# Designing a minibinder for a hydrogenase delta subunit

The binder covers a patch where hydrophobic side chains from the target's strands lie beside a helix and a proline-containing loop, with charged residues around the rim. The target is the delta subunit of methyl-viologen-reducing hydrogenase from Desulfofervidus auxilii, or possibly one domain of it.

Target sequence: MKKLVIFFCQNLSYKKEEIFKVLDFPSEISIRLIPIPCSAEISVGLLLKILETDLDAIFILTCPETSCQSGEGSIRAKKRVEYTQEILEELGLGKDRLVMFEVDDSENLQQIGRNIKKKCLSIT

Starting minibinder, 86 residues: PSEEEREKRRAIRKIKRLLKKAMKEGNQETLFFAYVLTSLLFDDDEMYNFYVKNYQKLRKEKSPKKRREIILKILNYLMDFVEKNQ

All structures and binding outcomes here are computed, and none is measured.

The binder meets the target through helices 2 and 3 and the loop between them. Each candidate adds mutations to the parent, the best binder so far, and is compared with it.

## Y55H

Can histidine stand in for this helix 3 tyrosine?

The candidate ranks about the same, so the parent stays. The smaller ring still lies against target P37 and E41 but loses the hydrogen bond to E41, suggesting that bond is dispensable here.

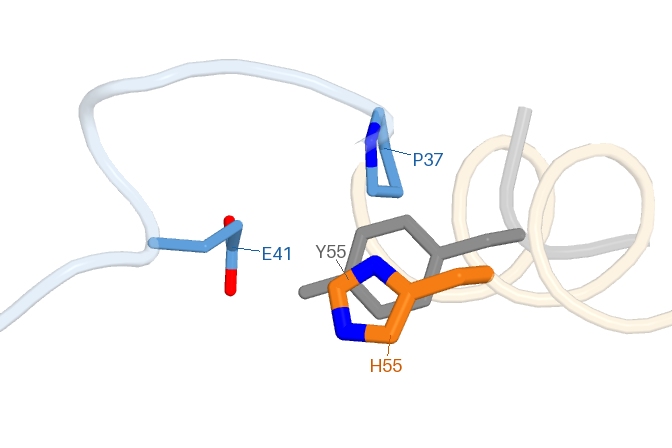
Y55H is shown by target P37 and E41, with the old side chain gray, the new one orange and target residues blue. Throughout, dashed lines are the polar contacts of just the one model drawn; some don't hold up in repeat predictions, and the text doesn't count them.

## D45E+R59I

What follows when helix 3 gets a longer acid and trades arginine for isoleucine?

The ranking hardly moves, and neither mutation is kept. Glutamate preserves the salt bridge to target K16. Arginine only grazes target P37, C38 and S70, so isoleucine's lack of contact probably sacrifices little.

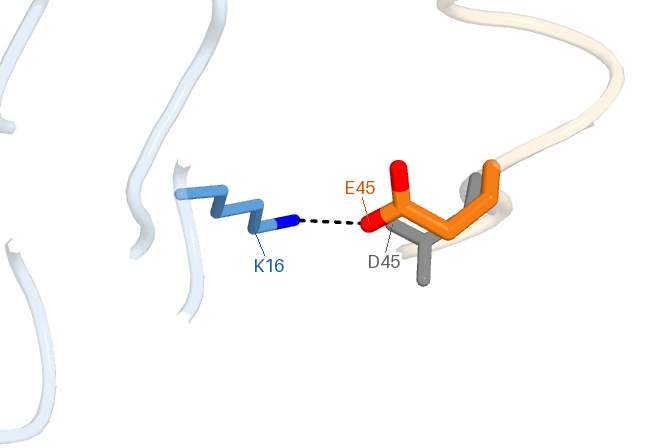
D45E is shown beside target K16.

## K8R

Does exchanging positive side chains in helix 1 matter?

This candidate ranks level with the parent and is set aside. Neither residue makes lasting contact with the target, although binder E29 gains a hydrogen bond to target S43 elsewhere.

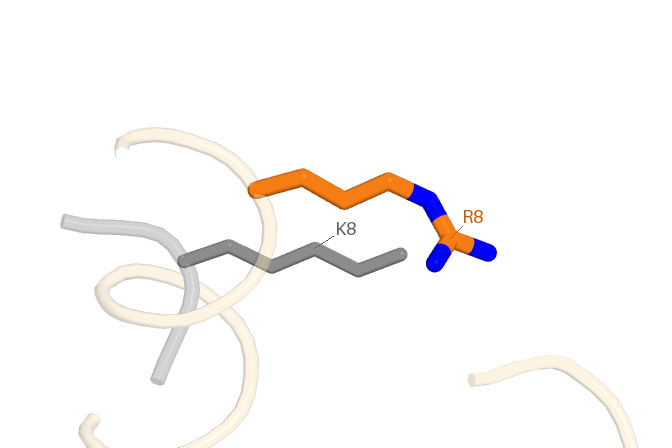
K8R appears with no target residue near enough to draw.

## F33L+V36E

How does helix 2 fare with leucine and glutamate at these positions?

It ranks far worse. Leucine loses phenylalanine's contacts with target L46 and K49, while glutamate touches L46 instead of valine's partners, target F7 and I50. Binder F32 also loses much of its packing. A charge on this nonpolar surface is plausibly costly, but the mutations' effects cannot be separated.

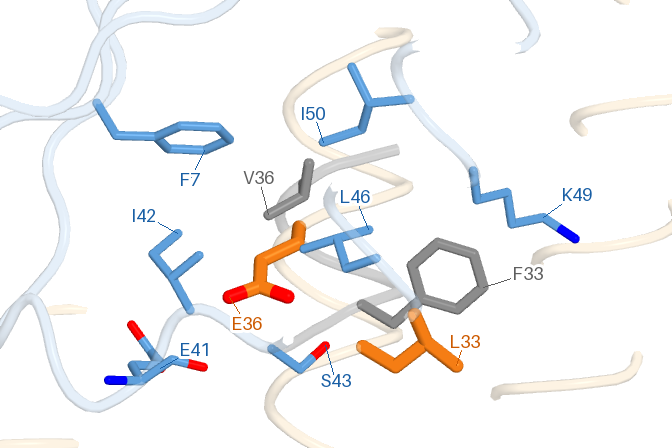
F33L and V36E are shown with target residues including F7, L46, K49 and I50.

## D43W+Y51W

What happens with tryptophans in the connecting loop and helix 3?

The pair ranks far worse, and the binder shifts position. Binder W43 gives up the salt bridge to target K16 and lies against target K3, S30 and R32, while binder W51 leaves target P37. Binder Y35 and S39 lose hydrogen bonds, suggesting that the original arrangement cannot accommodate both bulky rings.

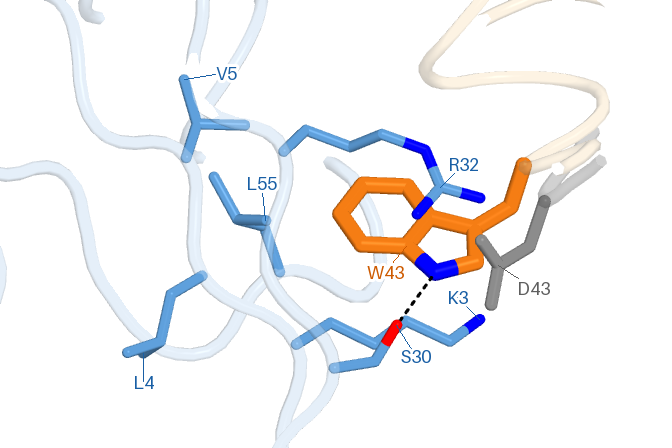
D43W is shown near target K3, S30 and R32, with the old binder overlaid on the new pose.

## F33M+D43L

Do methionine in helix 2 and leucine in the loop suit this surface?

Together they rank worse. Methionine still reaches target L46 and K49. Leucine stays against target R32 but cannot form the salt bridge to target K16, and binder S39 loses its backbone hydrogen bond to R32. The missing charge, the missing ring or both could be responsible.

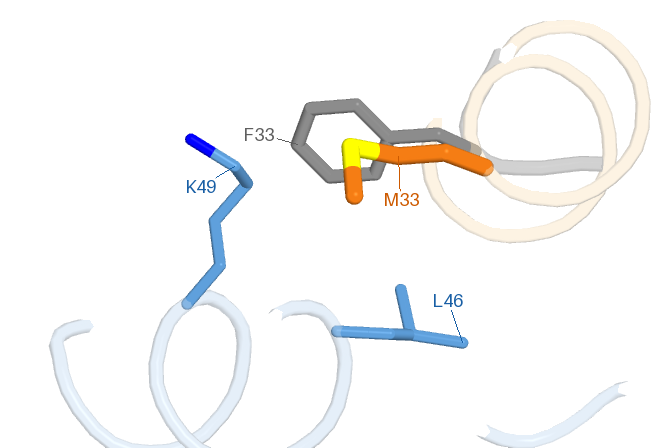
F33M is shown beside target L46 and K49.

## Y48Q

What comes of replacing this helix 3 tyrosine with glutamine?

The candidate ranks better and becomes the parent. Glutamine keeps the contact with target P35 and adds a hydrogen bond to target K16, so a flexible amide seems to suit this charged rim. Binder V52 and R59 also gain contacts with target I36 and C38, respectively.

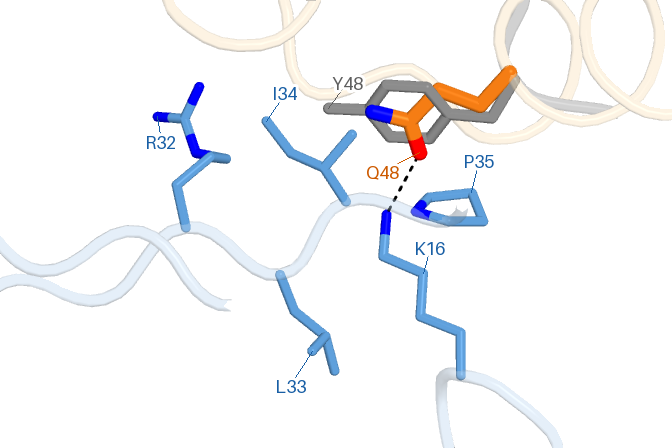
Y48Q is shown with target residues including K16, I34 and P35.

## F42Y

Does an added hydroxyl at the end of helix 2 make a difference?

The rank is essentially unchanged, and the parent stands. Either ring only brushes target R32, which probably leaves the hydroxyl little to do.

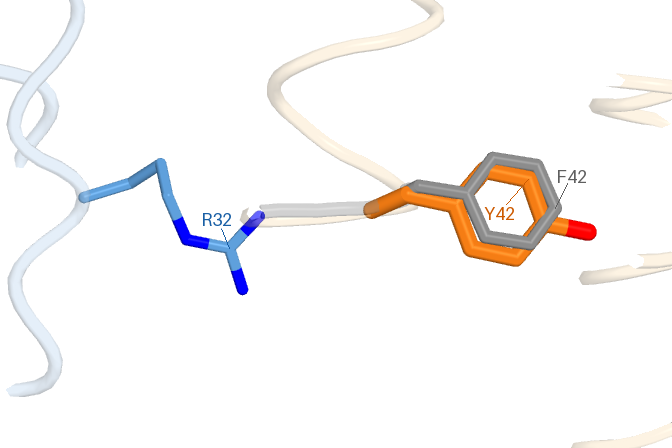
F42Y appears near target R32.

## Q56E

How does turning a helix 3 amide into an acid play out?

It ranks about the same and is not kept. Glutamine rests on target P37 and hydrogen-bonds to its backbone, whereas glutamate scarcely reaches it. Binder R59 also leaves target C38. These losses do not explain the steady ranking.

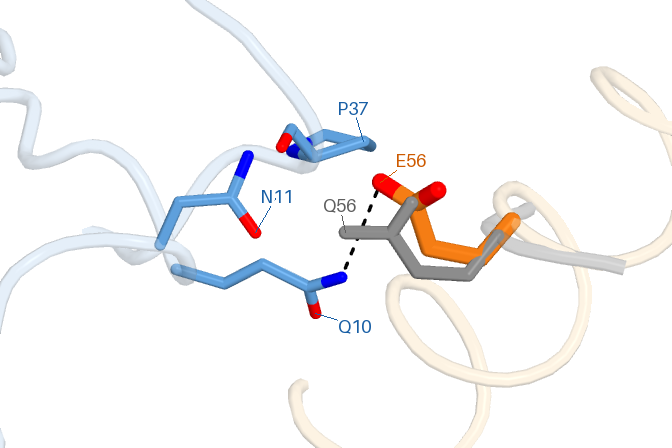
Q56E is shown with target Q10, N11 and P37.

## F32M+L40I

What if two hydrophobic side chains in helix 2 change shape?

The result ranks better, and both mutations join Y48Q in the parent. Methionine lies against target E41 and L46, where phenylalanine touches target I36, I42 and L46. Isoleucine keeps the backbone hydrogen bond to target R32 but moves its packing from target R32, I34 and L55 to V5. Binder E29 gains a salt bridge to target K49. The fit may be closer, though neither mutation can be credited alone.

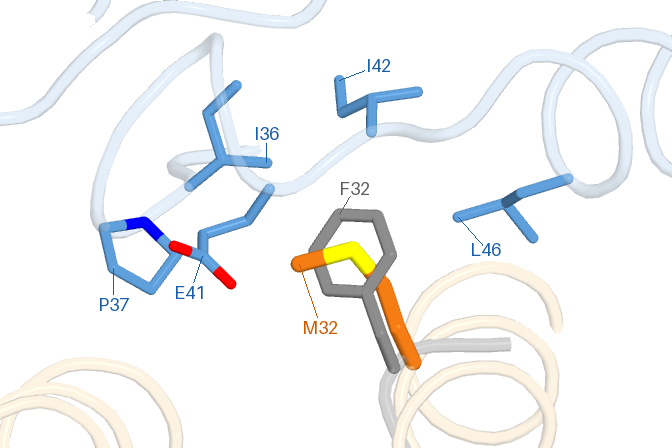
F32M is shown among target I36, P37, E41, I42 and L46.

## F33G

What is the effect of removing this helix 2 side chain?

Glycine ranks worse. Phenylalanine covers target L46, K49 and I50, while glycine hardly meets L46, and the salt bridge from binder E29 to K49 disappears. Lost packing is a likely cause, and glycine may also loosen the helix.

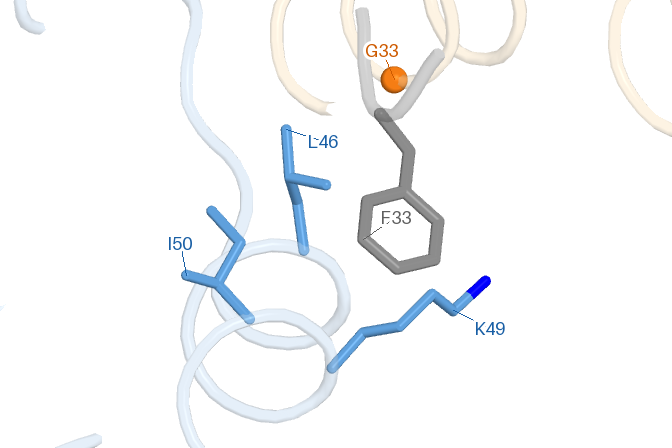
F33G appears beside target L46, K49 and I50.

## V36A+I40V

How does the design respond to trimming two helix 2 side chains?

It ranks worse. Alanine retains target F7 but exchanges target I50 for L46. Valine at binder position 40 holds the backbone bond to target R32 yet no longer reaches target V5. Binder E29 loses its polar contacts too. Together the smaller residues probably underfill the hydrophobic patch.

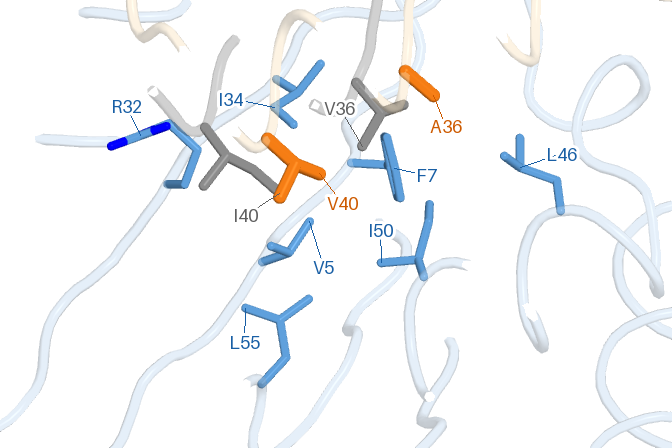
V36A and I40V are shown with target residues including V5, F7, R32 and I50.

## Y35L+D45L

Can leucine serve at these positions in helices 2 and 3?

This candidate ranks far worse. Binder position 35 loses both its packing against target I34 and its hydrogen bond to the backbone of target P35. Binder position 45 loses the salt bridge to target K16. Leucine can supply neither polar interaction, which may explain the combined drop.

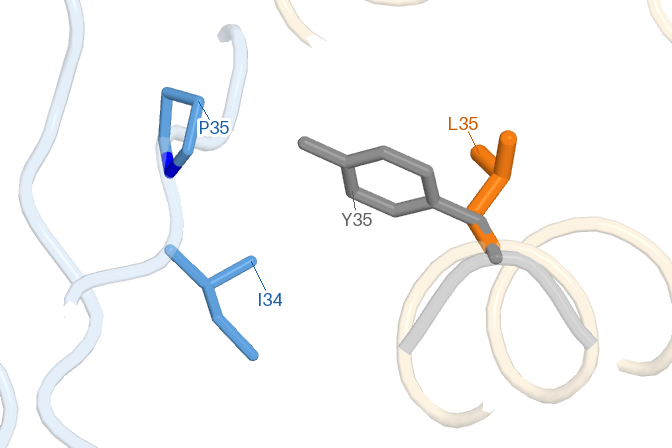
Y35L is shown next to target I34 and P35.

## E29Q

What does neutralizing this helix 2 acid do?

The ranking stays about level, so glutamate remains. Glutamine gives up the salt bridge to target K49 and contact with target L46, but keeps the hydrogen bond to target S43 and adds one to the backbone of target E41. The exchanges may roughly cancel.

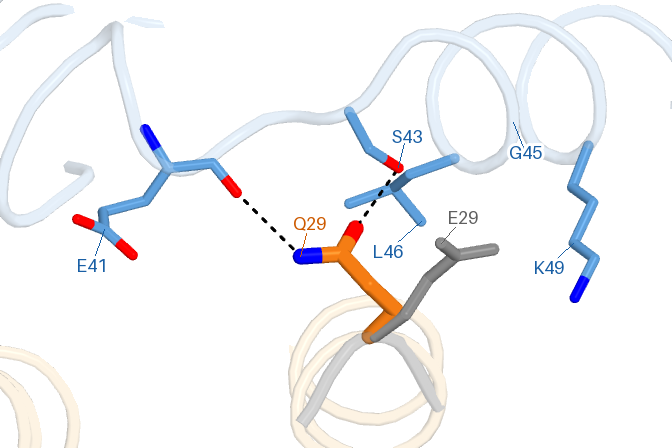
E29Q is shown with target residues including E41, S43, L46 and K49.

## V52F+Y55H

How does helix 3 do with one residue enlarged and another made smaller?

The combination ranks far worse. Valine fits against target Q10, P35, I36 and P37, while phenylalanine keeps only Q10 and P37. Histidine still touches P37 and hydrogen-bonds to target E41, but binder Q56 loses its hold on P37. Since Y55H alone is neutral in an earlier parent, crowding by phenylalanine is the likelier explanation.

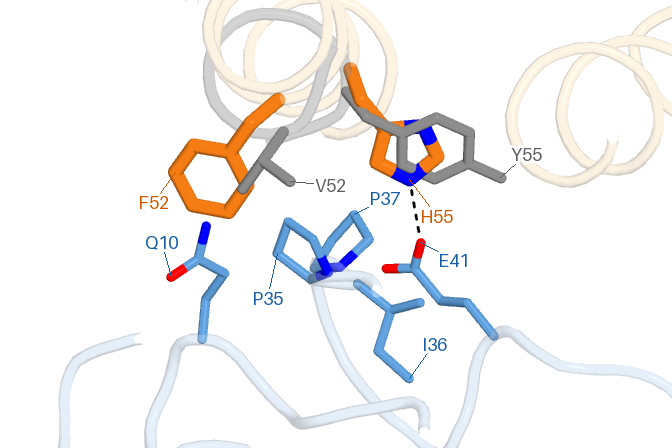
V52F and Y55H appear with target Q10, P35, I36, P37 and E41.

## D45R

What happens when the charge near the start of helix 3 is reversed?

Arginine ranks much like aspartate and is not carried forward. The salt bridge switches from target K16 to target E17, so this rim apparently offers a partner for either charge.

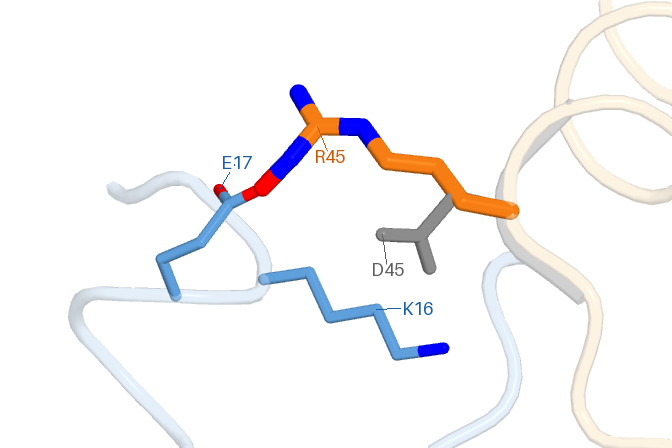
D45R is shown beside target K16 and E17.

## E29D+F33R

Where do a shorter acid and an arginine in helix 2 leave the design?

They leave it ranked worse. Aspartate loses glutamate's contacts with target S43, L46 and K49, perhaps for lack of reach. Arginine touches target L46 but lacks the ring's packing against target K49 and I50. Either loss could contribute.

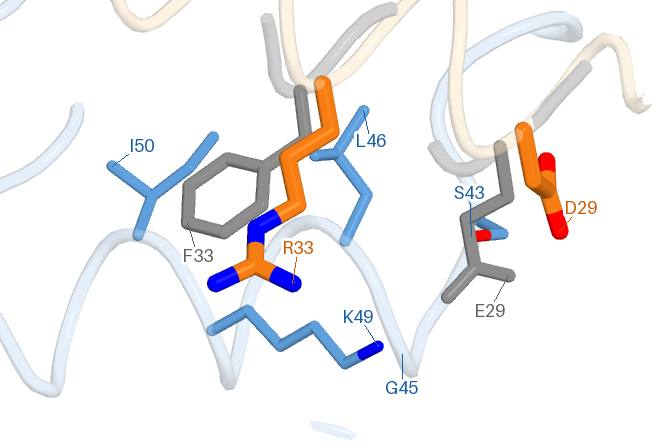
E29D and F33R are shown with target S43, G45, L46, K49 and I50.

## Y35W+D45E

How do a larger ring in helix 2 and a longer acid in helix 3 compare with the parent?

They rank worse. Tryptophan stays against target I34 but lacks tyrosine's hydrogen bond to the backbone of target P35, and glutamate here loses target K16. D45E is tolerated earlier alongside R59I, which casts suspicion on Y35W without isolating it.

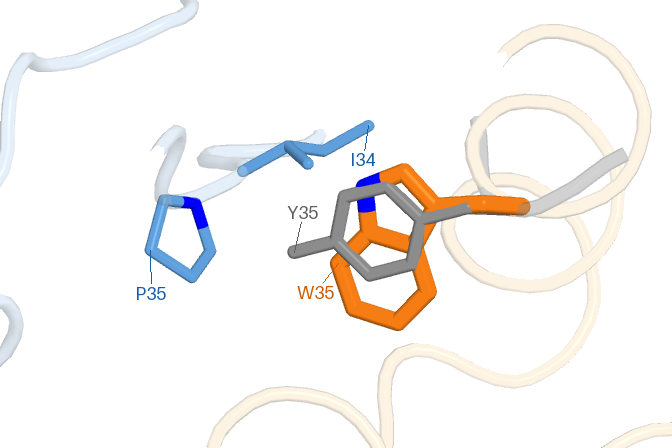
Y35W appears beside target I34 and P35.

## F33Y+L41F

What results from adding a hydroxyl and another ring to helix 2?

The candidate ranks worse, and the parent stays. Tyrosine keeps target L46 and K49 but loses target I50, while binder position 41 only skims target R32 with either residue. The hydroxyl may suit the nonpolar patch poorly, though L41F could also disturb the binder itself.

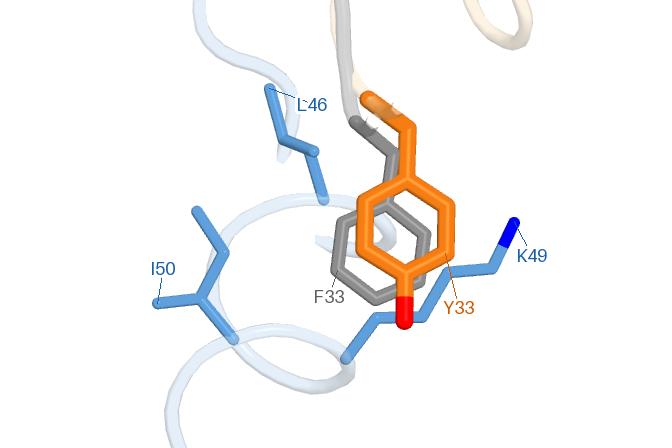
F33Y is shown by target L46, K49 and I50.

## F32M+L40I+Y48Q

The best design overall carries these three mutations and ranks far better than the start, with a confidently predicted interface.

Final sequence: PSEEEREKRRAIRKIKRLLKKAMKEGNQETLMFAYVLTSILFDDDEMQNFYVKNYQKLRKEKSPKKRREIILKILNYLMDFVEKNQ

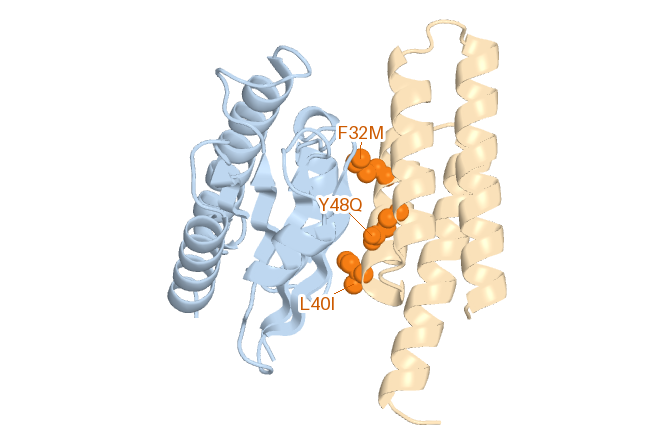
The final complex is shown with the target pale blue, the binder pale orange and the side chains changed by F32M, L40I and Y48Q as orange spheres.

On binder helix 2, the predictions favor hydrophobic side chains that cover target V5, F7, L46 and I50: phenylalanine at 33, valine at 36, and methionine at 32 paired with isoleucine at 40. They also favor tyrosine at 35, which combines packing with a hydrogen bond to the target backbone.

On binder helix 3, they favor glutamine at 48 for target K16, with compact valine at 52 and tyrosine at 51 against the target's P35 to P37 stretch. Binder position 55 accepts tyrosine or, tested alone, histidine. Around the rim, the better-ranked binders keep aspartate at 43, glutamate or glutamine at 29, and either charge at 45.

The predictions argue against removing the binder's ring at 33. With less certainty, because these mutations come in pairs, they also disfavor charge at 36, smaller residues at 36 and 40, replacing tyrosine at 35, extra bulk at 51 or 52, and hydrophobic residues in place of the acids at 43 and 45.